# Editing an antibody against an Anaeromyxobacter polyhydroxyalkanoic acid system protein

The starting design was an antibody Fv, a pair of heavy and light variable domains, set against a loop and the neighbouring strands of its target, a polyhydroxyalkanoic acid system protein from Anaeromyxobacter. Every structure and every effect on binding described here was predicted by computer, and none was measured.

Target sequence: MPQITRKYPGKSAGEIYTKVDEVMERIAQKLSLDYQKDGGSKTGKVSKMGVSGAYSVRDEEVVVDLKFPMLIPGSMRQKVQEDIEKKLDGLFP

Starting design: VH: EVQLVQSGAEVKKPGESLKISCKGSGYTFSKYAIGWVRQMPGKGLEWMGYINPPYSSIRYSEKFKVQVTISADKSISTAYLQWSSLKASDTAMYYCARFLIGPSNSVFFDVWGQGTLVTVSS VL: DIVMTQTPLSLSVTPGQPASISCRSSQSYSTPPFPDYAHWYLQKPGQSPQLLIYETSNRFSGVPDRFSGSGSGTDFTLKISRVEAEDVGVYYCMQTDEETLTFGQGTKVEIK

Here is the predicted structure of the unmutated complex.
Amino acid sequence: MPQITRKYPGKSAGEIYTKVDEVMERIAQKLSLDYQKDGGSKTGKVSKMGVSGAYSVRDEEVVVDLKFPMLIPGSMRQKVQEDIEKKLDGLFP
Amino acid sequence: EVQLVQSGAEVKKPGESLKISCKGSGYTFSKYAIGWVRQMPGKGLEWMGYINPPYSSIRYSEKFKVQVTISADKSISTAYLQWSSLKASDTAMYYCARFLIGPSNSVFFDVWGQGTLVTVSS
Amino acid sequence: DIVMTQTPLSLSVTPGQPASISCRSSQSYSTPPFPDYAHWYLQKPGQSPQLLIYETSNRFSGVPDRFSGSGSGTDFTLKISRVEAEDVGVYYCMQTDEETLTFGQGTKVEIK
Repeated sequence: MPQITRKYPGKSAGEIYTKVDEVMERIAQKLSLDYQKDGGSKTGKVSKMGVSGAYSVRDEEVVVDLKFPMLIPGSMRQKVQEDIEKKLDGLFP
Repeated sequence: EVQLVQSGAEVKKPGESLKISCKGSGYTFSKYAIGWVRQMPGKGLEWMGYINPPYSSIRYSEKFKVQVTISADKSISTAYLQWSSLKASDTAMYYCARFLIGPSNSVFFDVWGQGTLVTVSS
Repeated sequence: DIVMTQTPLSLSVTPGQPASISCRSSQSYSTPPFPDYAHWYLQKPGQSPQLLIYETSNRFSGVPDRFSGSGSGTDFTLKISRVEAEDVGVYYCMQTDEETLTFGQGTKVEIK
């Protein structure tokens, strides 16, 4: 199962979580996703169309785990991963 | 009503070719994957592979990927399983089944065909 | 390879009595934080398999409420609260990961 890690030097877990949550709330509302979060543990999870994602945040770092059902082809899996990476790369201007 | 109707029983000799069919009705065929499952006489169920029209993709389990060919004709809502050269060990019941993605994003079979008995003997 | 083991392989039950079938995998099909799910099928004598329970605990349409499923991780259970004559057949659990689909070896349920 794919895992994406991004580092944000100098950013606290709180700062990272706030930005990740803002992005996820906006996406979930726009796309009507099932988005569940926990501010205490700084984690969240979302699913749509057979793809499941979960994130966890700590100081200077976010980790995103993805689960694809067997029916999702490799090209689509790669596209989803690339889209997530772009969002994380743009998290802090 | 969603149905999968398979072609009739076959009696073949070793070395012959065979193509069996699975016709879907009561739903949009091209929106769902169809899996093939083998059951040898007196044995359990074995997944062979699937065809997934939404992505134009075909997957085989490692055990079967050089033994059979899976295909479909979307214009007649039909999936196929075929052998170029049958062996006696291919004697089995063969099922097609439709994949569904559940609310928790797992996959399972919701509708099964009636099965096609293939007998290969000298 | 992940092996799925059902116990018992055969079960003889007096009508009206409960039955319980276990399905265990040698390792998880999923990785945290994602849960594992199992699905259950019944193959009645002379028939094709039919879905009973999907995603561990959900009864498929038309399945009587005497059937229930539970479990997590590597351990899953199908229960029949009171076995009826129409429940005879072979029960299979099933799981998938991203690449493979695996059935348990089956549990034959008979009435005695």

Residues are numbered sequentially along each chain, not by an antibody scheme, and the antibody's are marked heavy or light.

The target loop presented the hydrophobic side chains of Met70 and Leu71. Around them sat heavy Ala33, Trp47, Tyr50, Phe99, Ile101 and Val107, with light Thr96 and Leu101. Light Phe34 lay across the target's strands, and heavy Asn105 hydrogen-bonded nearby. Other polar contacts joined light Ser30 and Pro35 to target Lys67, and light Glu98 and Glu99 to target Arg77.

A script chose the edits. Each step was made on the best design so far, called the parent sequence, and compared with it.

Step 1. Heavy Tyr50 to Trp was paired with heavy Tyr55 to Leu, both in CDR-H2. Heavy Tyr50 had touched target Met70 and Leu71 and hydrogen-bonded to the Met70 backbone, while heavy Tyr55 had rested on target Ile72 and Pro73. Predicted binding was reduced. The tryptophan kept the nonpolar contacts without the hydrogen bond, and the leucine additionally reached target Met76, but heavy Phe99 lost touch with target Met70. The larger ring may have crowded the pocket, though either edit could be responsible.

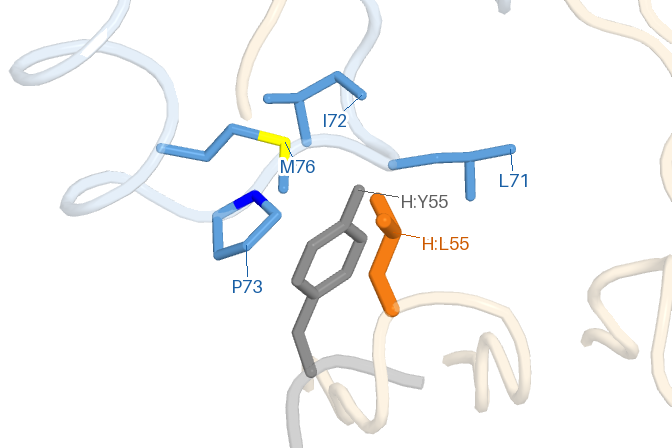
Heavy Tyr55 to Leu, with the old side chain in gray, the new one in orange, and target Leu71, Ile72, Pro73 and Met76 in blue. These views use one predicted model apiece and draw its polar contacts as dashes; the text goes by what most predictions agree on, which may be fewer bonds.

Step 2. Light Thr31 to Arg changed a CDR-L1 residue that had touched only target Met1. Predicted binding improved, and this became the parent sequence. The arginine kept that contact, hydrogen-bonded to the backbone of target Met1 and Pro2, and formed a salt bridge with target Asp65. Its length and positive charge probably let it engage partners that threonine could not.

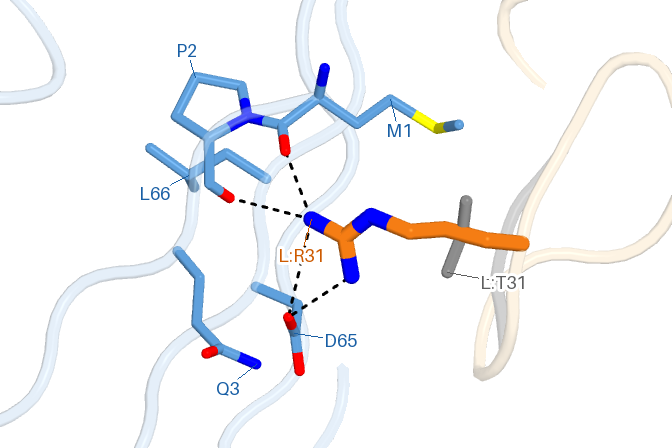
Light Thr31 to Arg beside target Met1, Pro2 and Asp65.

Step 3. Heavy Tyr50 to His came with heavy Gly102 to Asp. The tyrosine had lain against target Met70 and Leu71, whereas the glycine, in CDR-H3, had no lasting contact. Predicted binding was greatly reduced, and the antibody could not be placed reliably. A more polar ring beside the hydrophobic loop, or the loss of a flexible glycine, might explain this.

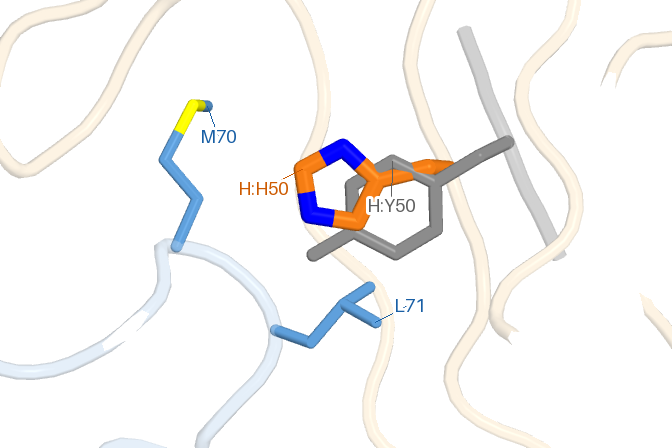
Heavy Tyr50 to His with target Met70 and Leu71.

Step 4. Light Arg31 to Met was combined with light Leu101 to Trp in CDR-L3. The arginine had linked target Met1, Pro2 and Asp65, and the leucine had bordered target Met70. The result was a large reduction in predicted binding, with no trustworthy arrangement of the complex. Methionine cannot form a salt bridge and tryptophan may have been too bulky, but their effects could not be separated.

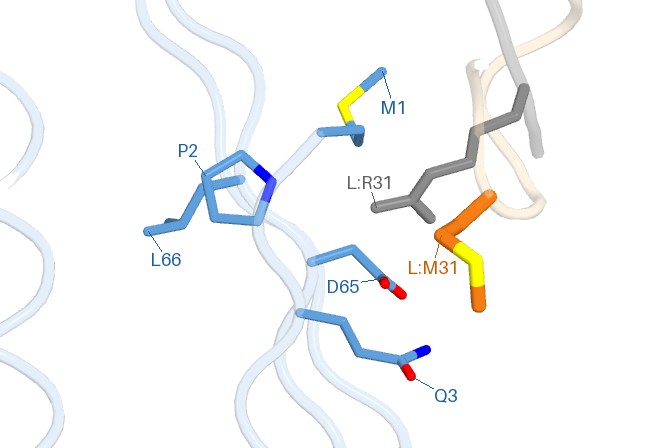
Light Arg31 to Met near target Met1, Pro2 and Asp65.

Step 5. Light Arg31 to Tyr, made alone, replaced the salt-bridge partner of target Asp65. This reduced predicted binding. The tyrosine still touched target Met1 and Asp65, but without the charge pairing or backbone hydrogen bonds, and light Ser30 lost its bond to target Lys67. Filling the space was apparently no substitute for arginine's polar interactions.

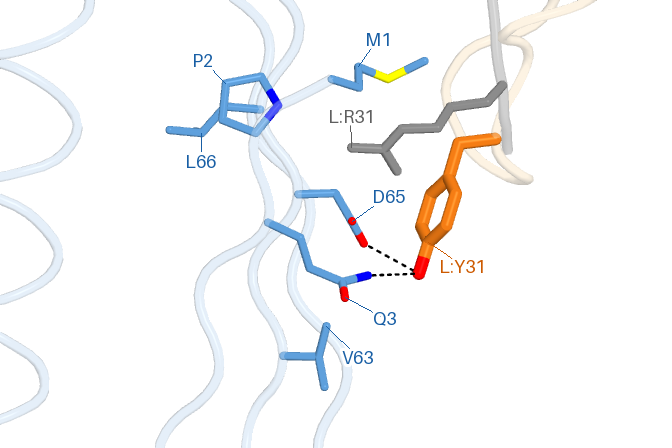
Light Arg31 to Tyr among target Met1, Pro2, Val63 and Asp65.

Step 6. Light Ser30 to Leu and light Arg31 to Ile altered neighbours that had bonded to target Lys67 and to target Met1, Pro2 and Asp65, respectively. Predicted binding was reduced. The leucine found no steady partner, and the isoleucine simply leaned on target Met1 and Asp65. Hydrophobic side chains seem a poor match for this charged patch.

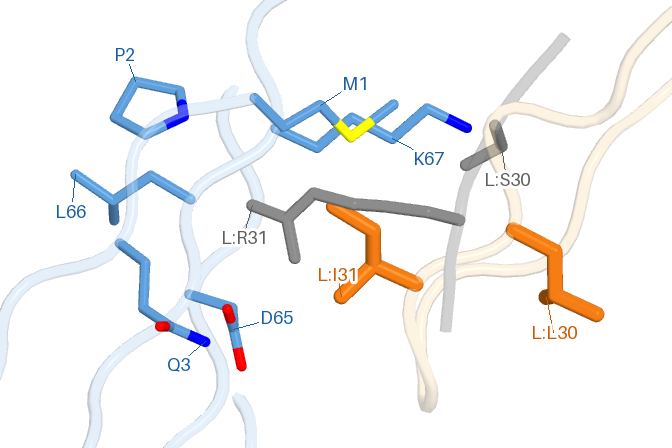
Light Ser30 to Leu and light Arg31 to Ile with target Met1, Pro2, Asp65 and Lys67.

Step 7. Heavy Ser104 to Trp accompanied light Leu101 to Trp. The serine, in CDR-H3, had made no consistent contact, and the leucine had touched target Met70. Predicted binding was sharply reduced. Heavy Trp104 only grazed target Asp34, Gln36, Ser47 and Ser52. Light Trp101 stayed against target Met70, while heavy Val107 lost that contact. Both variants carrying light Trp101 had now fared very badly, suggesting crowding, although neither tested it alone.

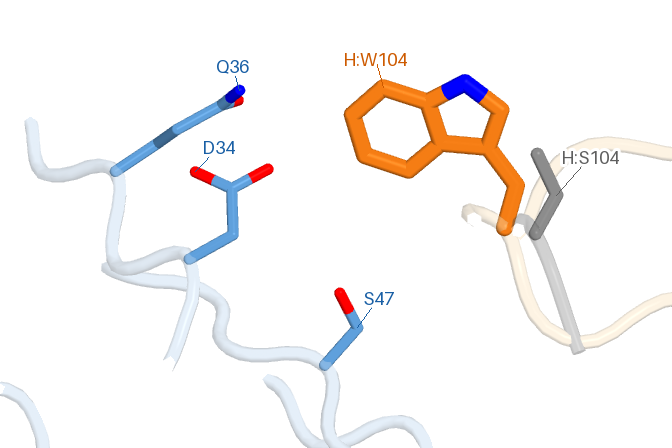
Heavy Ser104 to Trp near target Asp34, Gln36 and Ser47.

Step 8. Light Glu98 to Asp shortened a CDR-L3 residue that had hydrogen-bonded to the backbone of target Met1 and Phe68 and formed a salt bridge with target Arg77. Predicted binding was essentially unchanged, and the edit was not kept. The aspartate held on to target Arg77 but let go of the others, while light Tyr29 gained contact with target Met1. Glutamate's extra reach appeared dispensable.

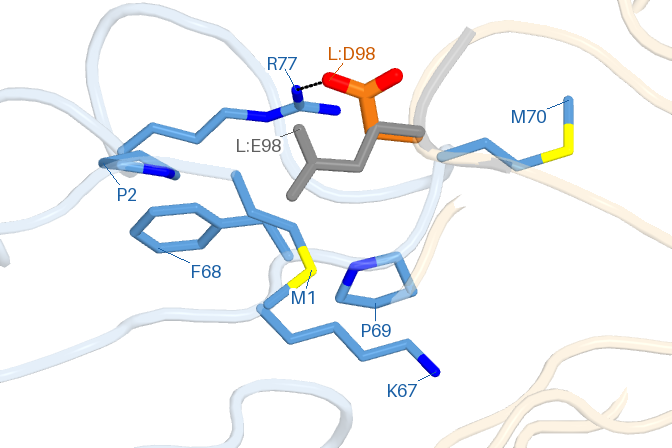
Light Glu98 to Asp with target Met1, Phe68 and Arg77.

Step 9. Heavy Phe99 to Asp and heavy Ser104 to Arg put charges into CDR-H3. The phenylalanine had contacted target Leu71, and the serine had no regular partner. Predicted binding was greatly reduced, and no dependable binding position emerged. Burying a carboxylate beside a leucine is generally costly, making the aspartate a plausible cause, though the arginine may have contributed.

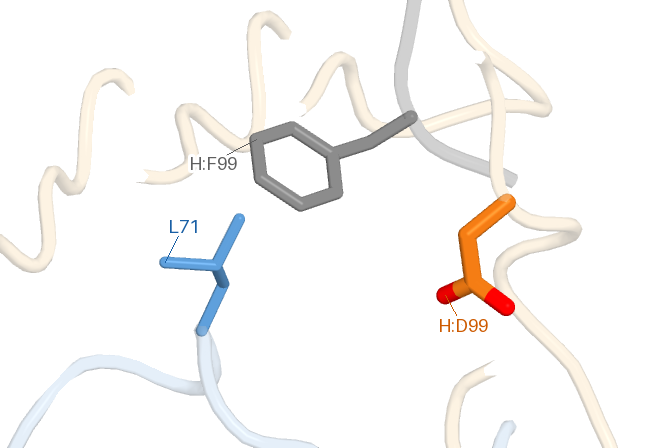
Heavy Phe99 to Asp beside target Leu71.

Step 10. Heavy Val107 to Ala was made with light Arg31 to Asn. The valine, in CDR-H3, had touched target Met70 and Leu71, and the arginine had engaged target Met1, Pro2 and Asp65. Together they reduced predicted binding. The alanine scarcely reached target Met70, and the asparagine retained only contact with target Met1. Both the thinner hydrophobic lining and the missing salt bridge could have mattered.

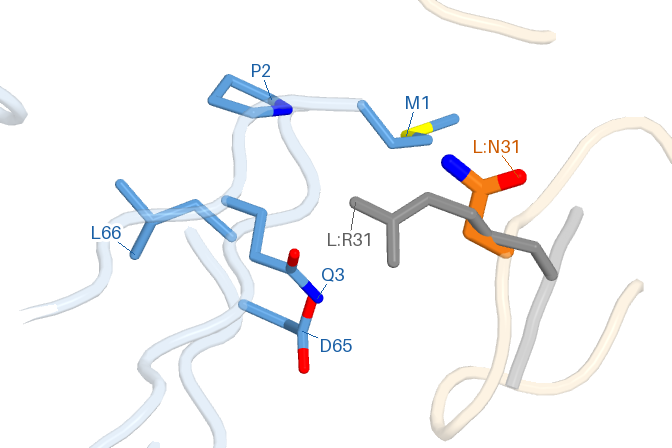
Light Arg31 to Asn near target Met1, Pro2 and Asp65.

Step 11. Heavy Asn105 to His replaced a CDR-H3 residue that had hydrogen-bonded to target Ser52 and the backbone of target Gly50 and Val51. With predicted binding about unchanged, the parent sequence stayed. The histidine kept the bond to target Gly50 and added one to target Ser47, so one set of polar contacts seems to have stood in for another.

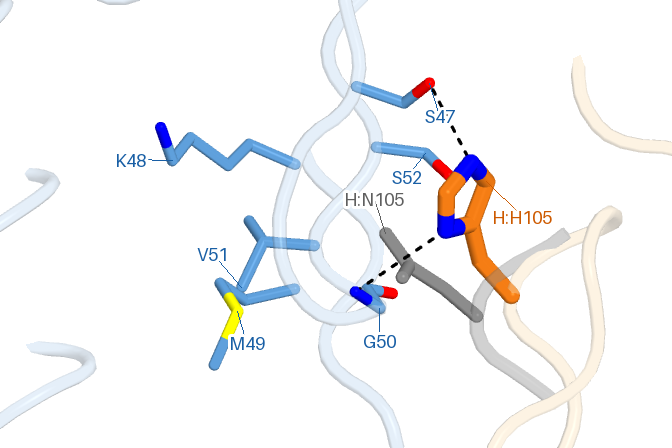
Heavy Asn105 to His alongside target Ser47, Gly50, Val51 and Ser52.

Step 12. Light Glu98 to Ala removed the acidic side chain that had met target Met1, Phe68 and Arg77. Predicted binding was roughly unchanged, and the edit was set aside. The alanine made no steady contact, but light Asp97 formed a salt bridge with target Lys67. That may have compensated, or the glutamate's contacts may have been worth less than they looked.

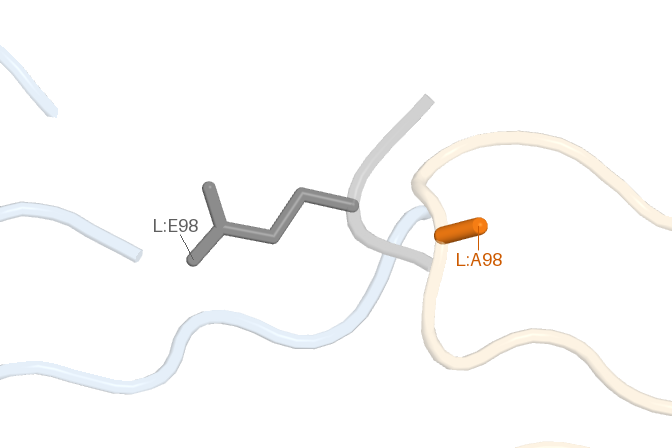
Light Glu98 to Ala, with the old binder laid onto the new pose and no target residue close enough to draw.

Step 13. Heavy Arg59 to Ser was paired with light Leu101 to Phe. The arginine, in CDR-H2, had sat near the like charge of target Arg77, and the leucine against target Met70. Predicted binding was reduced, despite the removal of that possible repulsion. The serine had no stable contact, and the phenylalanine touched target Met70 as heavy Val107 lost it. This again suggested limited room at light position 101, though losing the arginine could also have hurt.

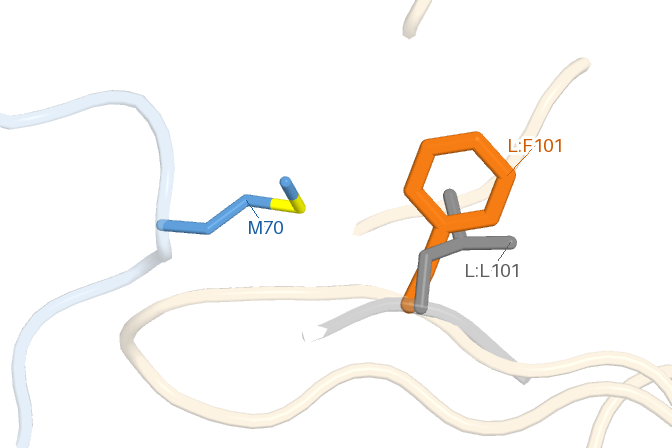
Light Leu101 to Phe beside target Met70.

Step 14. Light Pro35 to Asn was combined with light Glu98 to Asp. The proline's backbone, in CDR-L1, had hydrogen-bonded to target Lys67, and the glutamate had contacted target Met1, Phe68 and Arg77. Predicted binding improved, and both edits entered the parent sequence. The asparagine preserved the backbone bond, and the aspartate held only target Arg77. Since the aspartate alone had been neutral in step 8, the gain probably needed the asparagine. The contacts do not explain why, although replacing proline may have relaxed the loop.

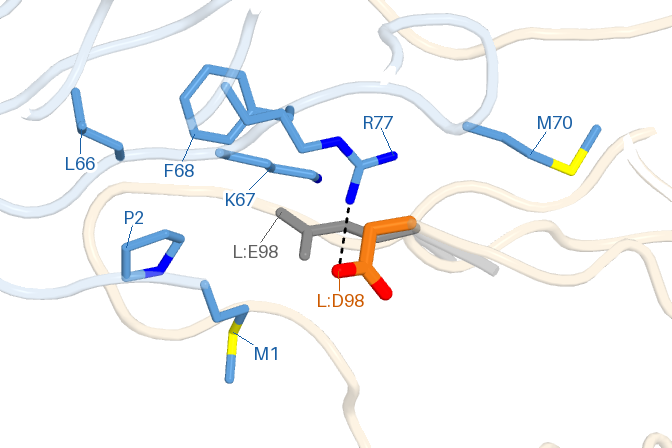
Light Glu98 to Asp among target Met1, Lys67, Phe68 and Arg77.

Step 15. Light Phe34 to Val exchanged the CDR-L1 ring that had covered target Ser52, Gly53, Ala54, Asp65 and Lys67. This single edit greatly reduced predicted binding and left the antibody's placement uncertain. Small residues such as glycine and alanine leave a shallow surface on a sheet, which a broad ring can probably cover far better than a short, branched valine.

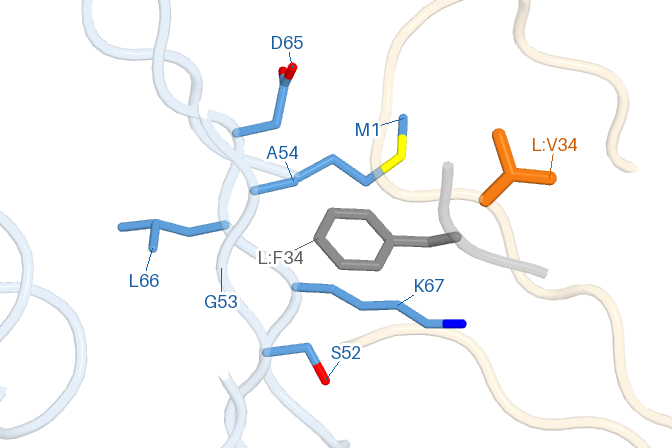
Light Phe34 to Val, with the variant laid onto the earlier design's pose beside target Ser52, Gly53, Ala54, Asp65 and Lys67.

Step 16. Heavy Ser57 to Leu came with heavy Val107 to Ala. The serine, in CDR-H2, had no persistent contact, while the valine had touched target Met70 and Leu71. Predicted binding was reduced. The leucine reached target Leu71 and Pro73, but the alanine only brushed target Met70, and heavy Tyr55 lost target Ile72. As in step 10, shrinking the valine may have left a gap, though neither step isolated it.

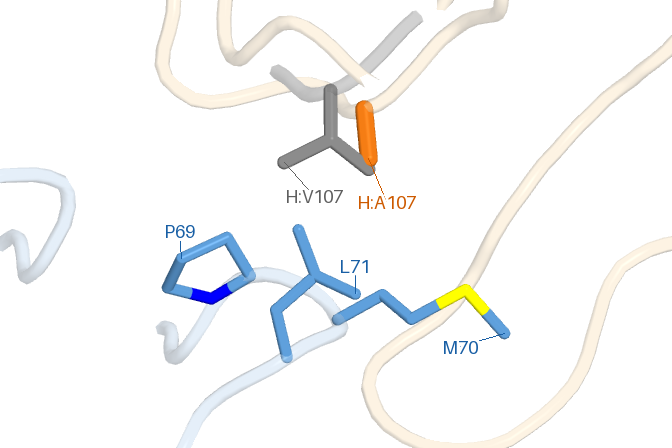
Heavy Val107 to Ala with target Pro69, Met70 and Leu71.

Step 17. Light Ala38 to Ser added a hydroxyl at a CDR-L1 position with no steady hold on the target. It left predicted binding about unchanged and was not carried forward. The serine found no partner either, which may explain the result, although heavy Phe99 lost contact with target Met70 and heavy Ile101 with target Leu71.

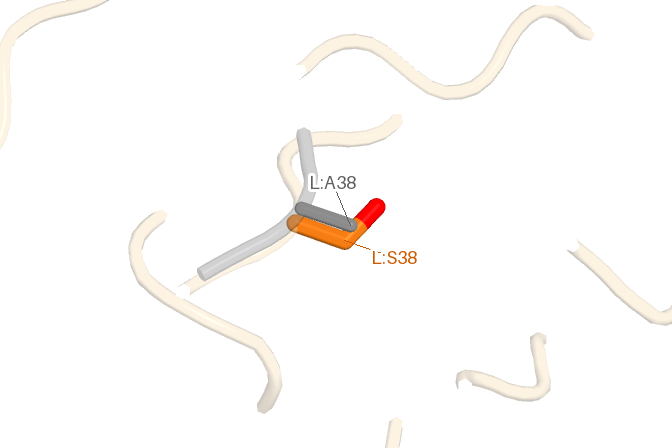
Light Ala38 to Ser, with no target residue near enough to draw.

Step 18. Heavy Tyr50 to Met was made with heavy Phe109 to Leu. The tyrosine had touched target Met70 and Leu71 and bonded to the Met70 backbone, while the phenylalanine, in CDR-H3, had no lasting target contact. Predicted binding improved, giving a new parent sequence. The methionine kept the nonpolar contacts, and the leucine stayed off the target. Heavy Arg59 now touched target Met70 and hydrogen-bonded to the backbone of target Ile72, and heavy Ser57 met target Pro73. A more pliable pocket may have let the target loop settle against CDR-H2, but neither edit can be credited alone.

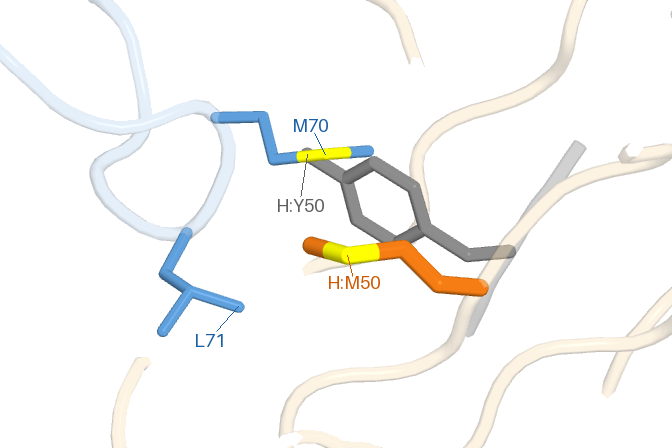
Heavy Tyr50 to Met beside target Met70 and Leu71.

The design from step 18 was the best overall, with a confidently modelled interface and predicted binding greatly improved over the start. It carried heavy Tyr50 to Met, heavy Phe109 to Leu, light Thr31 to Arg, light Pro35 to Asn and light Glu98 to Asp.

Final design: VH: EVQLVQSGAEVKKPGESLKISCKGSGYTFSKYAIGWVRQMPGKGLEWMGMINPPYSSIRYSEKFKVQVTISADKSISTAYLQWSSLKASDTAMYYCARFLIGPSNSVFLDVWGQGTLVTVSS VL: DIVMTQTPLSLSVTPGQPASISCRSSQSYSRPPFNDYAHWYLQKPGQSPQLLIYETSNRFSGVPDRFSGSGSGTDFTLKISRVEAEDVGVYYCMQTDDETLTFGQGTKVEIK

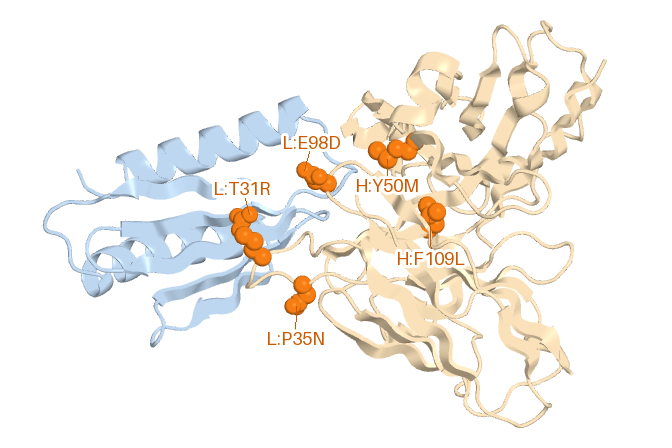
The whole final complex, with the target in pale blue, the binder in pale orange and the side chains that differ from the start as orange spheres.

For this target, the predictions favor a fitted hydrophobic pocket around its Met70 and Leu71, lined by heavy Trp47, Met50, Phe99, Ile101 and Val107 and light Leu101, with heavy Asn52 and Arg59 bonding to the loop's backbone. On the neighbouring strands they favor a broad ring at light position 34 and an arginine at light position 31 that spans target Met1 and Asp65. These last two preferences have the clearest support, because single edits tested them.

The predictions also favor light Asn35 in the company of light Asp98, and heavy Leu109 together with heavy Met50. They leave some freedom at light position 98, which accepted Glu, Asp or Ala, and at heavy position 105, where Asn and His both supplied hydrogen bonds.

They argue against shrinking light Phe34 or replacing light Arg31 with an uncharged residue. On the weaker evidence of paired edits, they also disfavor aromatic bulk at light position 101, Trp or His at heavy position 50, Asp at heavy position 99 and Ala at heavy position 107.